Biochemist: This site on a Pantoea DUF4354 family protein mixes exposed aromatic and aliphatic side chains with amides, charges and backbone groups. How can a nanobody cover the greasy parts without leaving the polar ones unpaired? Numbering runs sequentially along each chain.

The target is: MLKTTKAMLLSLTMLAAGSAVASESTPDLTVFASKDAQGSVWNSRTDQPEYQVTYKVTINNMSKEAYTPDKGKKMCFFLFNSQGRQVKNYGIQYELYAPYKAMESRNGIVMFTSHDASLFDLPFVKLGLGDTCLTAAAK

The starting nanobody is: EVQLVESGGGLVQPGRSLTLSCAASGFKWEFFMYGWYRQAPGKQRELVAAIWGGLKWQADSVKGRFTISRDNAKNSIYLQMNSLRPEDTALYYCAAHMHVVDARYYWGQGTQVTVSS

Here is the predicted structure of the unmutated complex.
């Protein structure tokens, strides 16, 4: 937890970083996804069903600048529908976290799970970056 | 934290088999996705096979030759490697991941597999 009450001082600093205002760049990434496999298991430890689906995703860096995802916390995927239901990924293939060169495309596997079989009916995949991934985890 | 310990690597001749083992322990280890990754000299680390519940995935380069499996009673994940080839030579890592917890990959120390005469 970081405190900034003193920032008023020389946040000029913040001016130095001020560019900080412009430092928040939004990477130009696009995602294509197709369902790879699905299945279900009974988790005897929790006595609950677990429905599982994997997607093959292609992430395209459409920017002329390289992009480096934050390790683990700053990239995620949602499987969702137009009625507002979404499920955050359970797992992401490690290579998808590596830095992207300008204009690079990369393939990998993303995995989703739910205790509700309606998981299999969610039609859309989207990429989340930054704080979006933290907020959704709180579901 | 999850801890992973690999074993079973070694030097083998082409065409032979090896079984790699990964002992998993720690908090909620049973909920993690597990995978075997490999890294050959001068190459990037790559996913070889993954297991998650009833779903398995294998890289095309090893399909039909490598099989991942999981024994929950022994808290262990295995990679059965058949018909080994020189290009399978690499440091093999067991990995665990469950993004919803802390979005972190947990890695073992790696076990070397060398396929050569």
């Amino acid at each position: 937890m970081l405190k900034t009450t003193k920032a008023m001082l020389l946040s000029l600093t913040m001016l130095a970083a001020g560019s900080a205002v412009a430092s928040e760049s939004t990477p130009d990434l696009t995602v294509f996804a197709s369902k790879d496999a699905q299945g279900s298991v009974w988790n005897s430890r929790t006595d609950q069903p677990e429905y599982q689906v994997t997607y093959k995703v292609t992430i395209n860096n459409m920017s002329k600048e390289a992009y480096t995802p934050d390790k683990g916390k700053k990239m995620c995927f949602f499987l969702f529908n137009s009625q507002g239901r979404q499920v955050k990924n359970y797992g992401i293939q490690y290579e998808l976290y590596a830095p992207y060169k300008a204009m690079e495309s990369r393939n990998g596997i993303v995995m989703f799970t739910s205790h509700d079989a309606s998981l299999f009916d969610l039609p859309f995949v989207k990429l989340g970056l930054g704080d979006t991934c933290l907020t959704a985890a709180a579901k | 934290e999850v801890q992973l310990v690999e074993s079973g690597g070694g030097l083998v001749q082409p065409g032979r088999s090896l079984t790699l083992s990964c002992a998993a322990s720690g908090f909620k280890w049973e909920f993690f996705m597990y995978g075997w990754y490999r890294q050959a000299p001068g190459k990037q680390r790559e996913l070889v096979a993954a297991i998650w519940g009833g779903l398995k995935w294998q890289a095309d380069s090893v399909k039909g030759r490598f099989t991942i499996s999981r024994d929950n009673a022994k808290n262990s994940i295995y990679l059965q490697m058949n018909s080994l080839r020189p290009e399978d030579t690499a440091l093999y890592y067991c990995a665990a991941h469950m993004h919803v917890v802390d979005a972190r990959y947990y890695w073992g120390q790696g076990t070397q597999v060398t396929v050569s005469s």

Structural biologist: All three CDRs and some framework residues meet that surface. Every structure and ranking here is computed, and none reflects a measured affinity.

Biochemist: What do G53T and L55H do in CDR2?

Structural biologist: Gly53 grazes target Val41 and Gln52, while Leu55 rests against target Gln38 and Gln52. The mutant ranks lower than the start, with no reliable pose. Crowding or lost hydrophobic contact could be responsible.

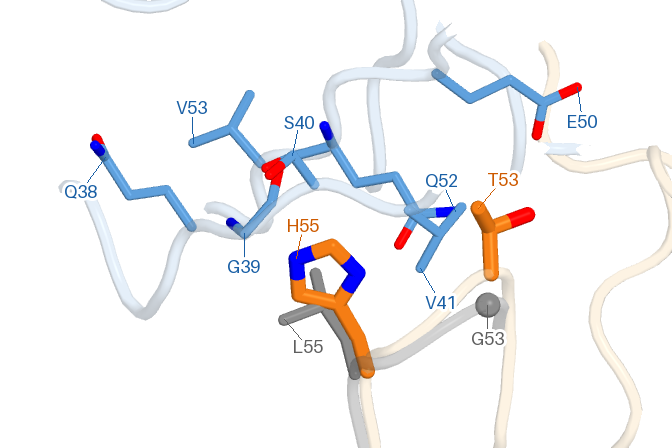
G53T and L55H overlaid on the earlier pose near Gln38, Val41 and Gln52, with old side chains gray, new ones orange and target residues blue. Each close-up shows one of several predicted models, with close polar atoms joined by dashes; the discussion ignores those that don't recur across predictions.

Biochemist: And W52S with V100I?

Structural biologist: In CDR2, Trp52 spans target Gln52, Tyr90, Met111, Phe112 and Thr113; in CDR3, Val100 meets target Asn89 and Tyr90. The pair is predicted to impair binding. Placement is uncertain, but serine probably cannot replace tryptophan's broad ring.

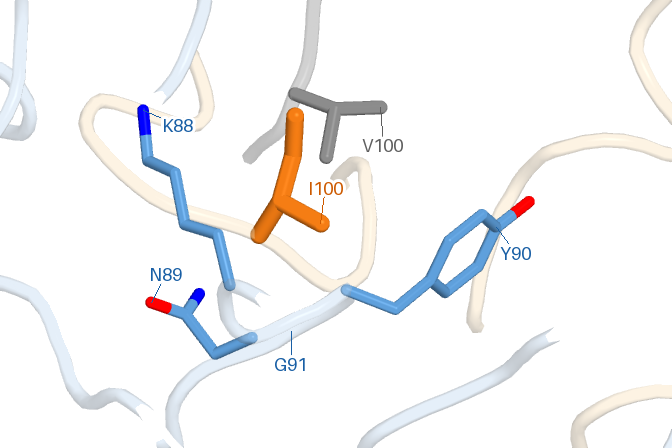
V100I on the earlier pose, beside target Asn89 and Tyr90.

Biochemist: What about E30Q and D102E?

Structural biologist: Glu30 in CDR1 forms a salt bridge with target Arg45, and Asp102 in CDR3 brushes target Lys73. This ranks lower, without a dependable pose. Losing the charge pair is a plausible cause.

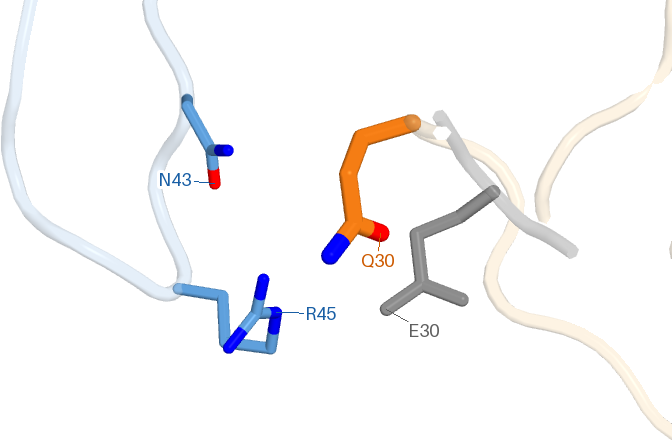
E30Q near target Asn43 and Arg45.

Biochemist: How do L55Y and V100M fare?

Structural biologist: Leu55 lies against target Gln38 and Gln52, and Val100 against target Asn89 and Tyr90. Predicted binding weakens, and no convincing complex emerges. Either longer side chain may fit poorly.

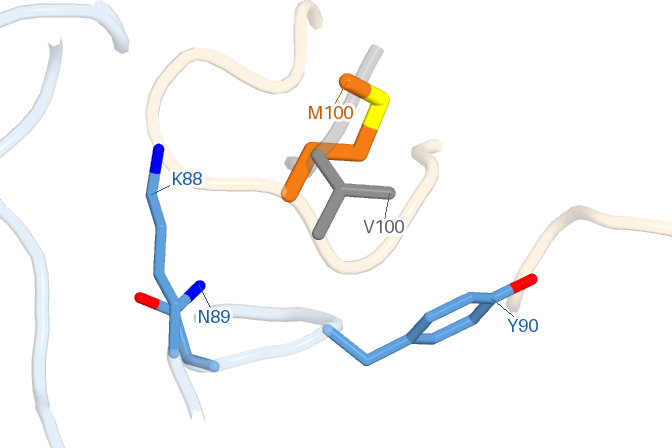
V100M on the earlier pose, near target Lys88, Asn89 and Tyr90.

Biochemist: Suppose G54H accompanies Y105F?

Structural biologist: Gly54 in CDR2 skims target Val41 and Gln52. Tyr105 in CDR3 contacts target Tyr94 and hydrogen-bonds to the target backbone at Ile92 and Tyr94. The mutant ranks lower, its pose unresolved. Phenylalanine's missing hydroxyl may matter, though the histidine could contribute.

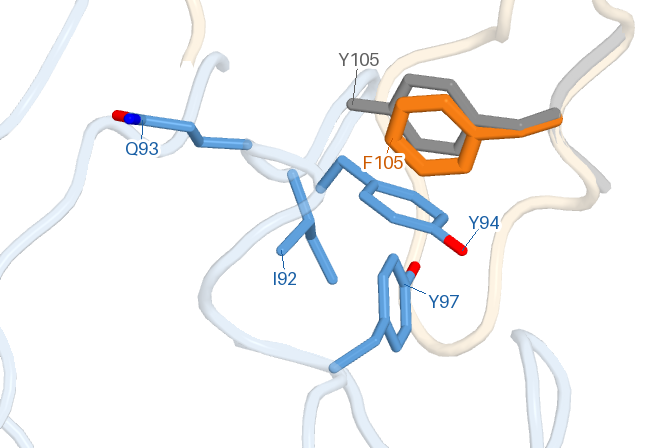
Y105F on the earlier pose, beside target Ile92 and Tyr94.

Biochemist: What of M98I and H99Y in CDR3?

Structural biologist: Both original residues meet target Tyr90, Met98 by packing and His99 by a backbone hydrogen bond. The ranking is essentially unchanged, so the start remains the running best. Ile98 loses steady contact and binder His97 loses its bond to target Ile92, but Tyr99 leans on target Tyr90, perhaps compensating.

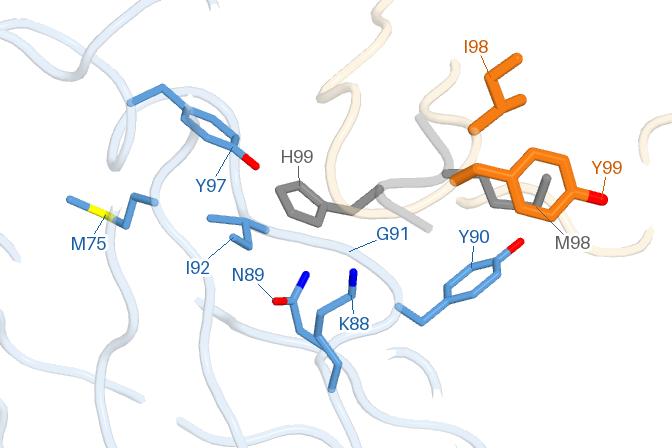
M98I and H99Y near target Tyr90 and Ile92.

Biochemist: And G54Y with D102E?

Structural biologist: Gly54 lightly touches target Val41 and Gln52, as Asp102 does target Lys73. These mutations are predicted to impair binding. With no trustworthy pose, contacts cannot explain why.

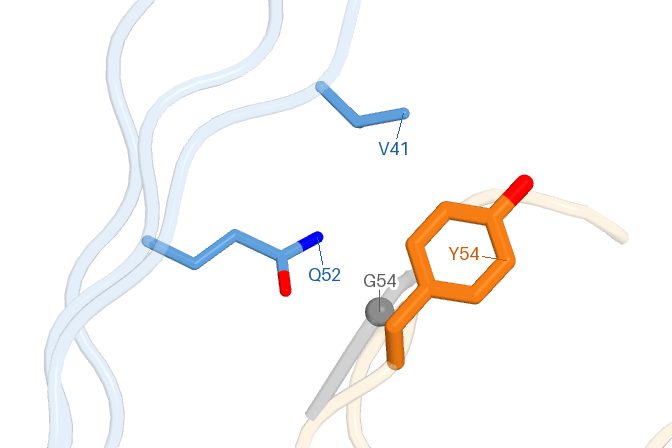
G54Y beside target Val41 and Gln52.

Biochemist: What happens with W52N and L55K?

Structural biologist: Trp52 covers the target patch around Tyr90 and Met111, and Leu55 meets target Gln38 and Gln52. The mutant ranks lower and cannot be placed confidently. Both replacements are polar, probably depriving CDR2 of useful hydrophobic surface.

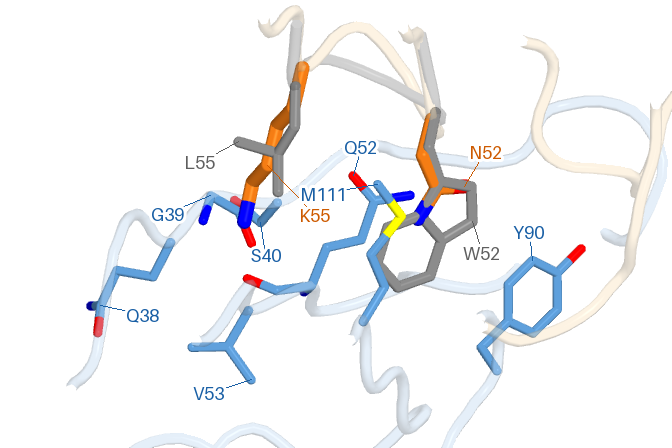
W52N and L55K on the earlier pose, near target Gln38, Gln52 and Met111.

Biochemist: How about E30M and V100L?

Structural biologist: Glu30 pairs with target Arg45, while Val100 touches target Asn89 and Tyr90. Predicted binding suffers, and the geometry is uncertain. Methionine cannot form the salt bridge, and leucine's different branching may add a cost.

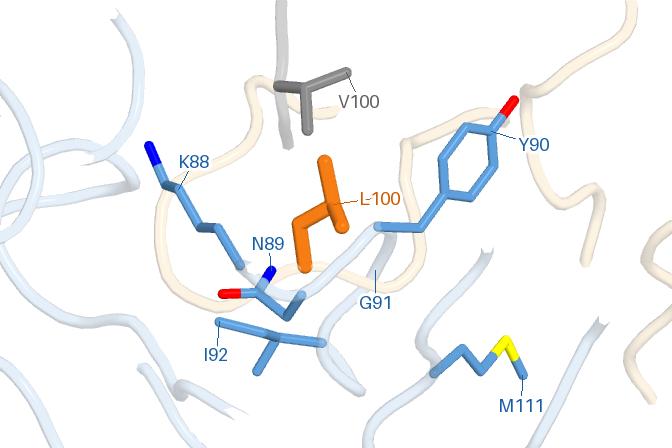
V100L on the earlier pose, beside target Asn89, Tyr90 and Ile92.

Biochemist: What do F31Y and F32G do in CDR1?

Structural biologist: Phe31 hydrogen-bonds through its backbone to target Tyr90, which binder Phe32 only grazes. This mutant ranks higher and becomes the running best. Tyr31 keeps that bond, contacts target Val41 and Asn43, and hydrogen-bonds to the latter, although binder Val100 leaves target Tyr90. The added contacts may help, or glycine may let the loop settle differently.

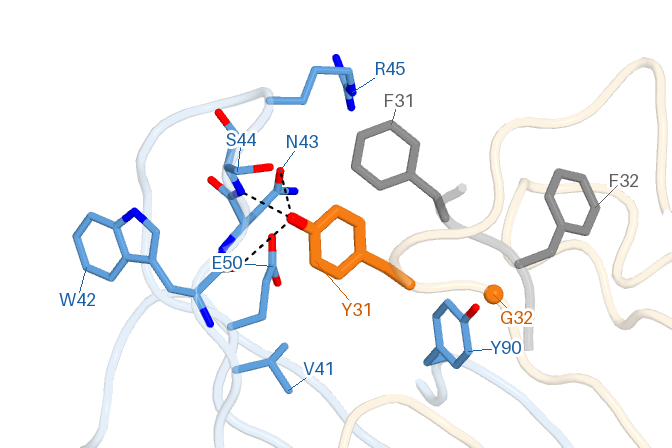
F31Y and F32G near target Val41, Asn43 and Tyr90.

Biochemist: From there, what about Y31L and G54F?

Structural biologist: Tyr31 has those contacts, while Gly54 just brushes target Gln52. The pair is predicted to improve binding and is carried forward. Leu31 meets target Glu50 and Tyr90, retaining the backbone bond. Phe54 covers target Gly39, Ser40, Val41 and Gln52, and the binder backbone at 52 and 54 bonds to that glutamine.

A flat, nonpolar ring plausibly suits this strand surface. The earlier histidine and tyrosine are more polar, but also have different partner mutations and a different CDR1, so the comparison is loose.

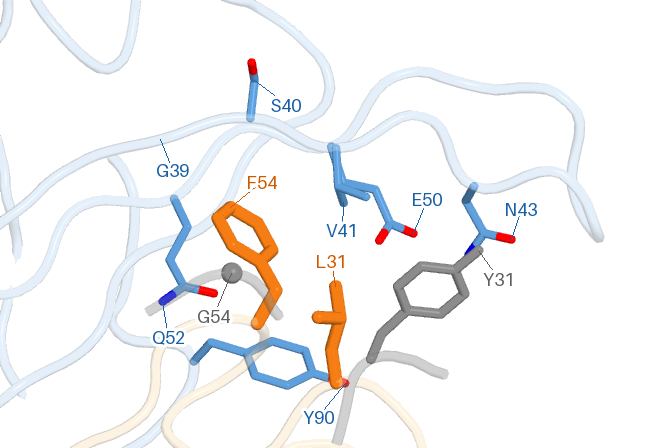
Y31L and G54F among target Gly39, Val41, Glu50, Gln52 and Tyr90.

Biochemist: And L31K with H99D?

Structural biologist: Leu31 and His99 both lie against target Tyr90, the leucine also reaching target Glu50. The mutant ranks about level and is not kept. Lys31 still contacts the tyrosine, perhaps through its hydrocarbon stem. Asp99 has no lasting contact, suggesting that position contributes little.

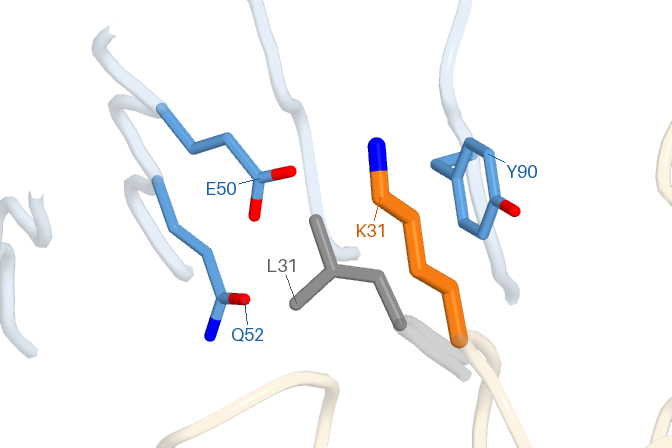
L31K near target Glu50 and Tyr90.

Biochemist: What follows from E30G and M33N in CDR1?

Structural biologist: Glu30 pairs with target Arg45, and Met33 sits against target Gly91, Ile92, Gln93 and Met111. This ranks lower. Gly30 loses contact, and Asn33 only skims the surface. Binder Leu47 and Trp52 gain contacts, apparently too little to replace the salt bridge and methionine packing.

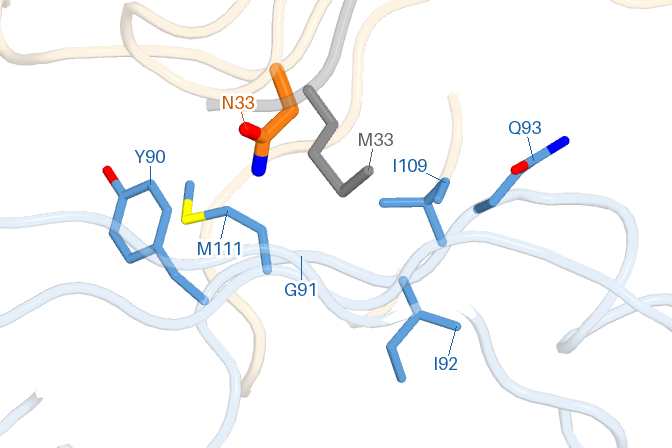
M33N beside target Gly91, Ile92, Gln93 and Met111.

Biochemist: How do L31D and D102L compare with the running best?

Structural biologist: Leu31 touches target Glu50 and Tyr90, while Asp102 now grazes target Lys74. The mutations are predicted to impair binding. Leu102 remains peripheral. Asp31 keeps the backbone bond but puts negative charge beside target Glu50, making repulsion the likely reason.

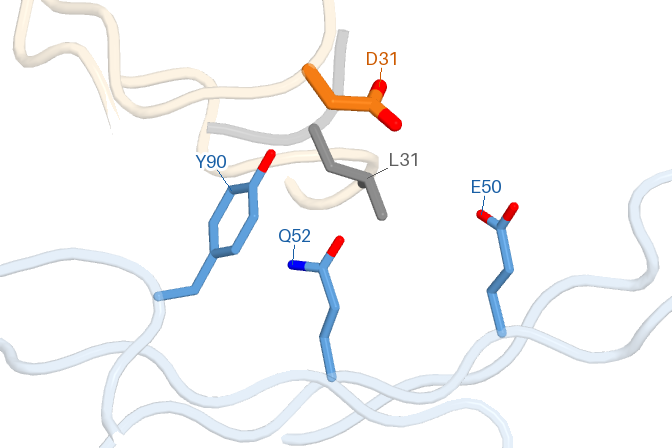
L31D near target Glu50, Gln52 and Tyr90.

Biochemist: What about W52D and H99F?

Structural biologist: Trp52 now contacts target Ile109 and bonds through its backbone to target Gln52; His99 meets target Tyr90. The mutant ranks far lower, with no credible pose. Since other mutants tolerate changes at 99, trading tryptophan for a small charged group is the stronger suspect.

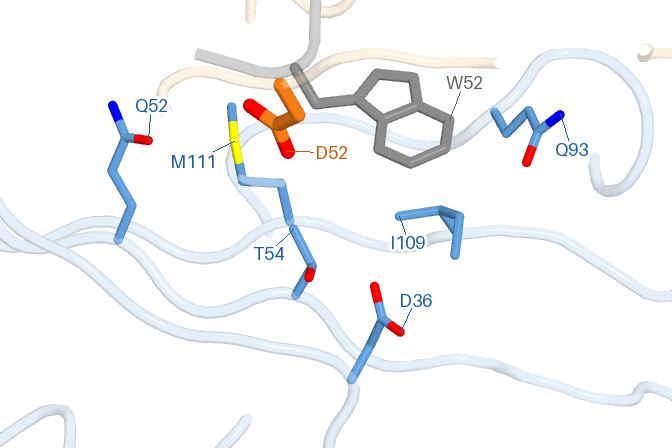
W52D among target Gln52, Ile109 and Met111.

Biochemist: And F54H with Y105R?

Structural biologist: Phe54 covers target Gly39 through Val41 and Gln52, while Tyr105 packs and hydrogen-bonds along target Ile92 through Tyr94. Predicted binding falls sharply, leaving the pose undetermined. Both patches may prefer less polar, aromatic partners, but the effects cannot be separated.

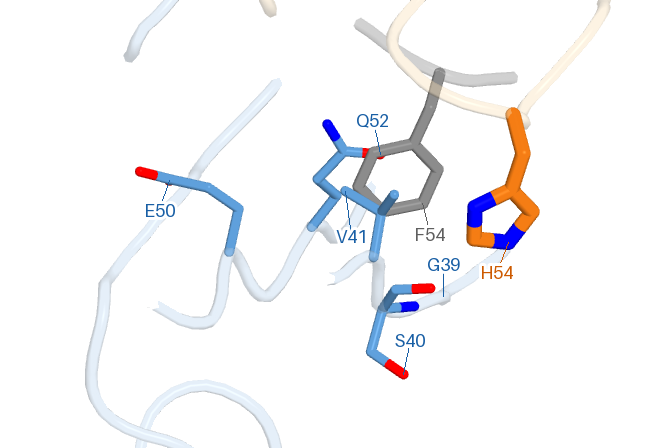
F54H beside target Gly39, Ser40, Val41 and Gln52.

Biochemist: What do L31F and H97L do?

Structural biologist: Leu31 meets target Glu50 and Tyr90, and His97 in CDR3 rests on target Gly91. The mutant ranks higher and becomes the running best. Phe31 keeps the backbone bond and packs against target Tyr90, Met111 and Thr113. Leu97 only brushes target Ile92 and Tyr94, while binder Met33 loses some packing and binder Tyr105 loses a hydrogen bond. The ring's reach may outweigh those losses, though neither mutation appears alone.

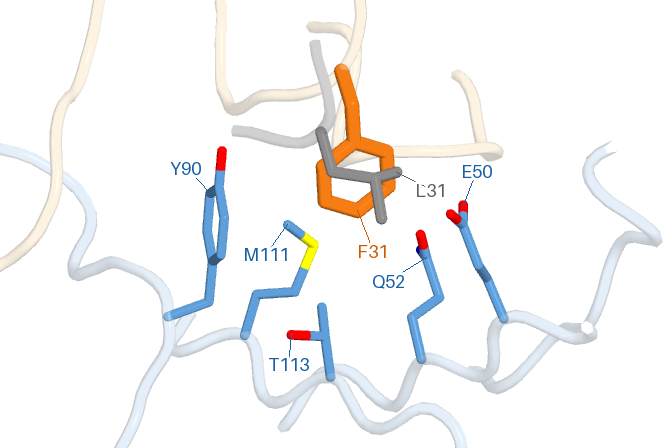
L31F among target Tyr90, Met111 and Thr113.

Biochemist: Which design ranks highest overall?

Structural biologist: That one, carrying F32G, G54F and H97L, with position 31 back at its starting phenylalanine. It ranks far higher than the start, and its predicted interface is moderately confident.

Its sequence is: EVQLVESGGGLVQPGRSLTLSCAASGFKWEFGMYGWYRQAPGKQRELVAAIWGFLKWQADSVKGRFTISRDNAKNSIYLQMNSLRPEDTALYYCAALMHVVDARYYWGQGTQVTVSS

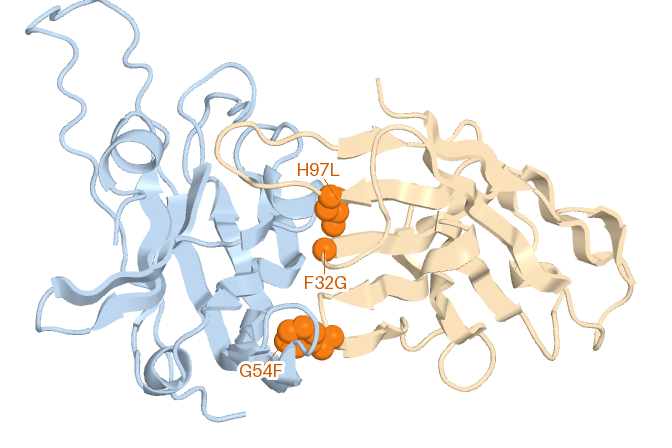
The final complex, with the target pale blue, the binder pale orange and side chains differing from the start as orange spheres.

Biochemist: So what does this target want from a binder?

Structural biologist: The predictions favor aromatic and hydrophobic packing supported by backbone hydrogen bonds. Binder Phe31 and Met33 cover target Tyr90 and Met111. In CDR2, Trp52 meets target Gln93 and Ile109, while Phe54 and Leu55 follow the target strand from Ala37 to Val41. In CDR3, Val100 contacts target Asn89 and Ile92, and Tyr105 bonds to that isoleucine's backbone and packs against target Tyr94 and Tyr97. Framework Tyr37 and Trp107 engage target Glu95 and Tyr94, respectively.

The predictions also favor keeping binder Glu30, although its salt bridge is not evident in the final model. They disfavor negative charge at binder position 31, small polar residues at 33 or 52, more polar rings at 54, and replacing the binder's Leu55, Val100 or Tyr105. Because the mutations come in pairs, each preference remains an inference.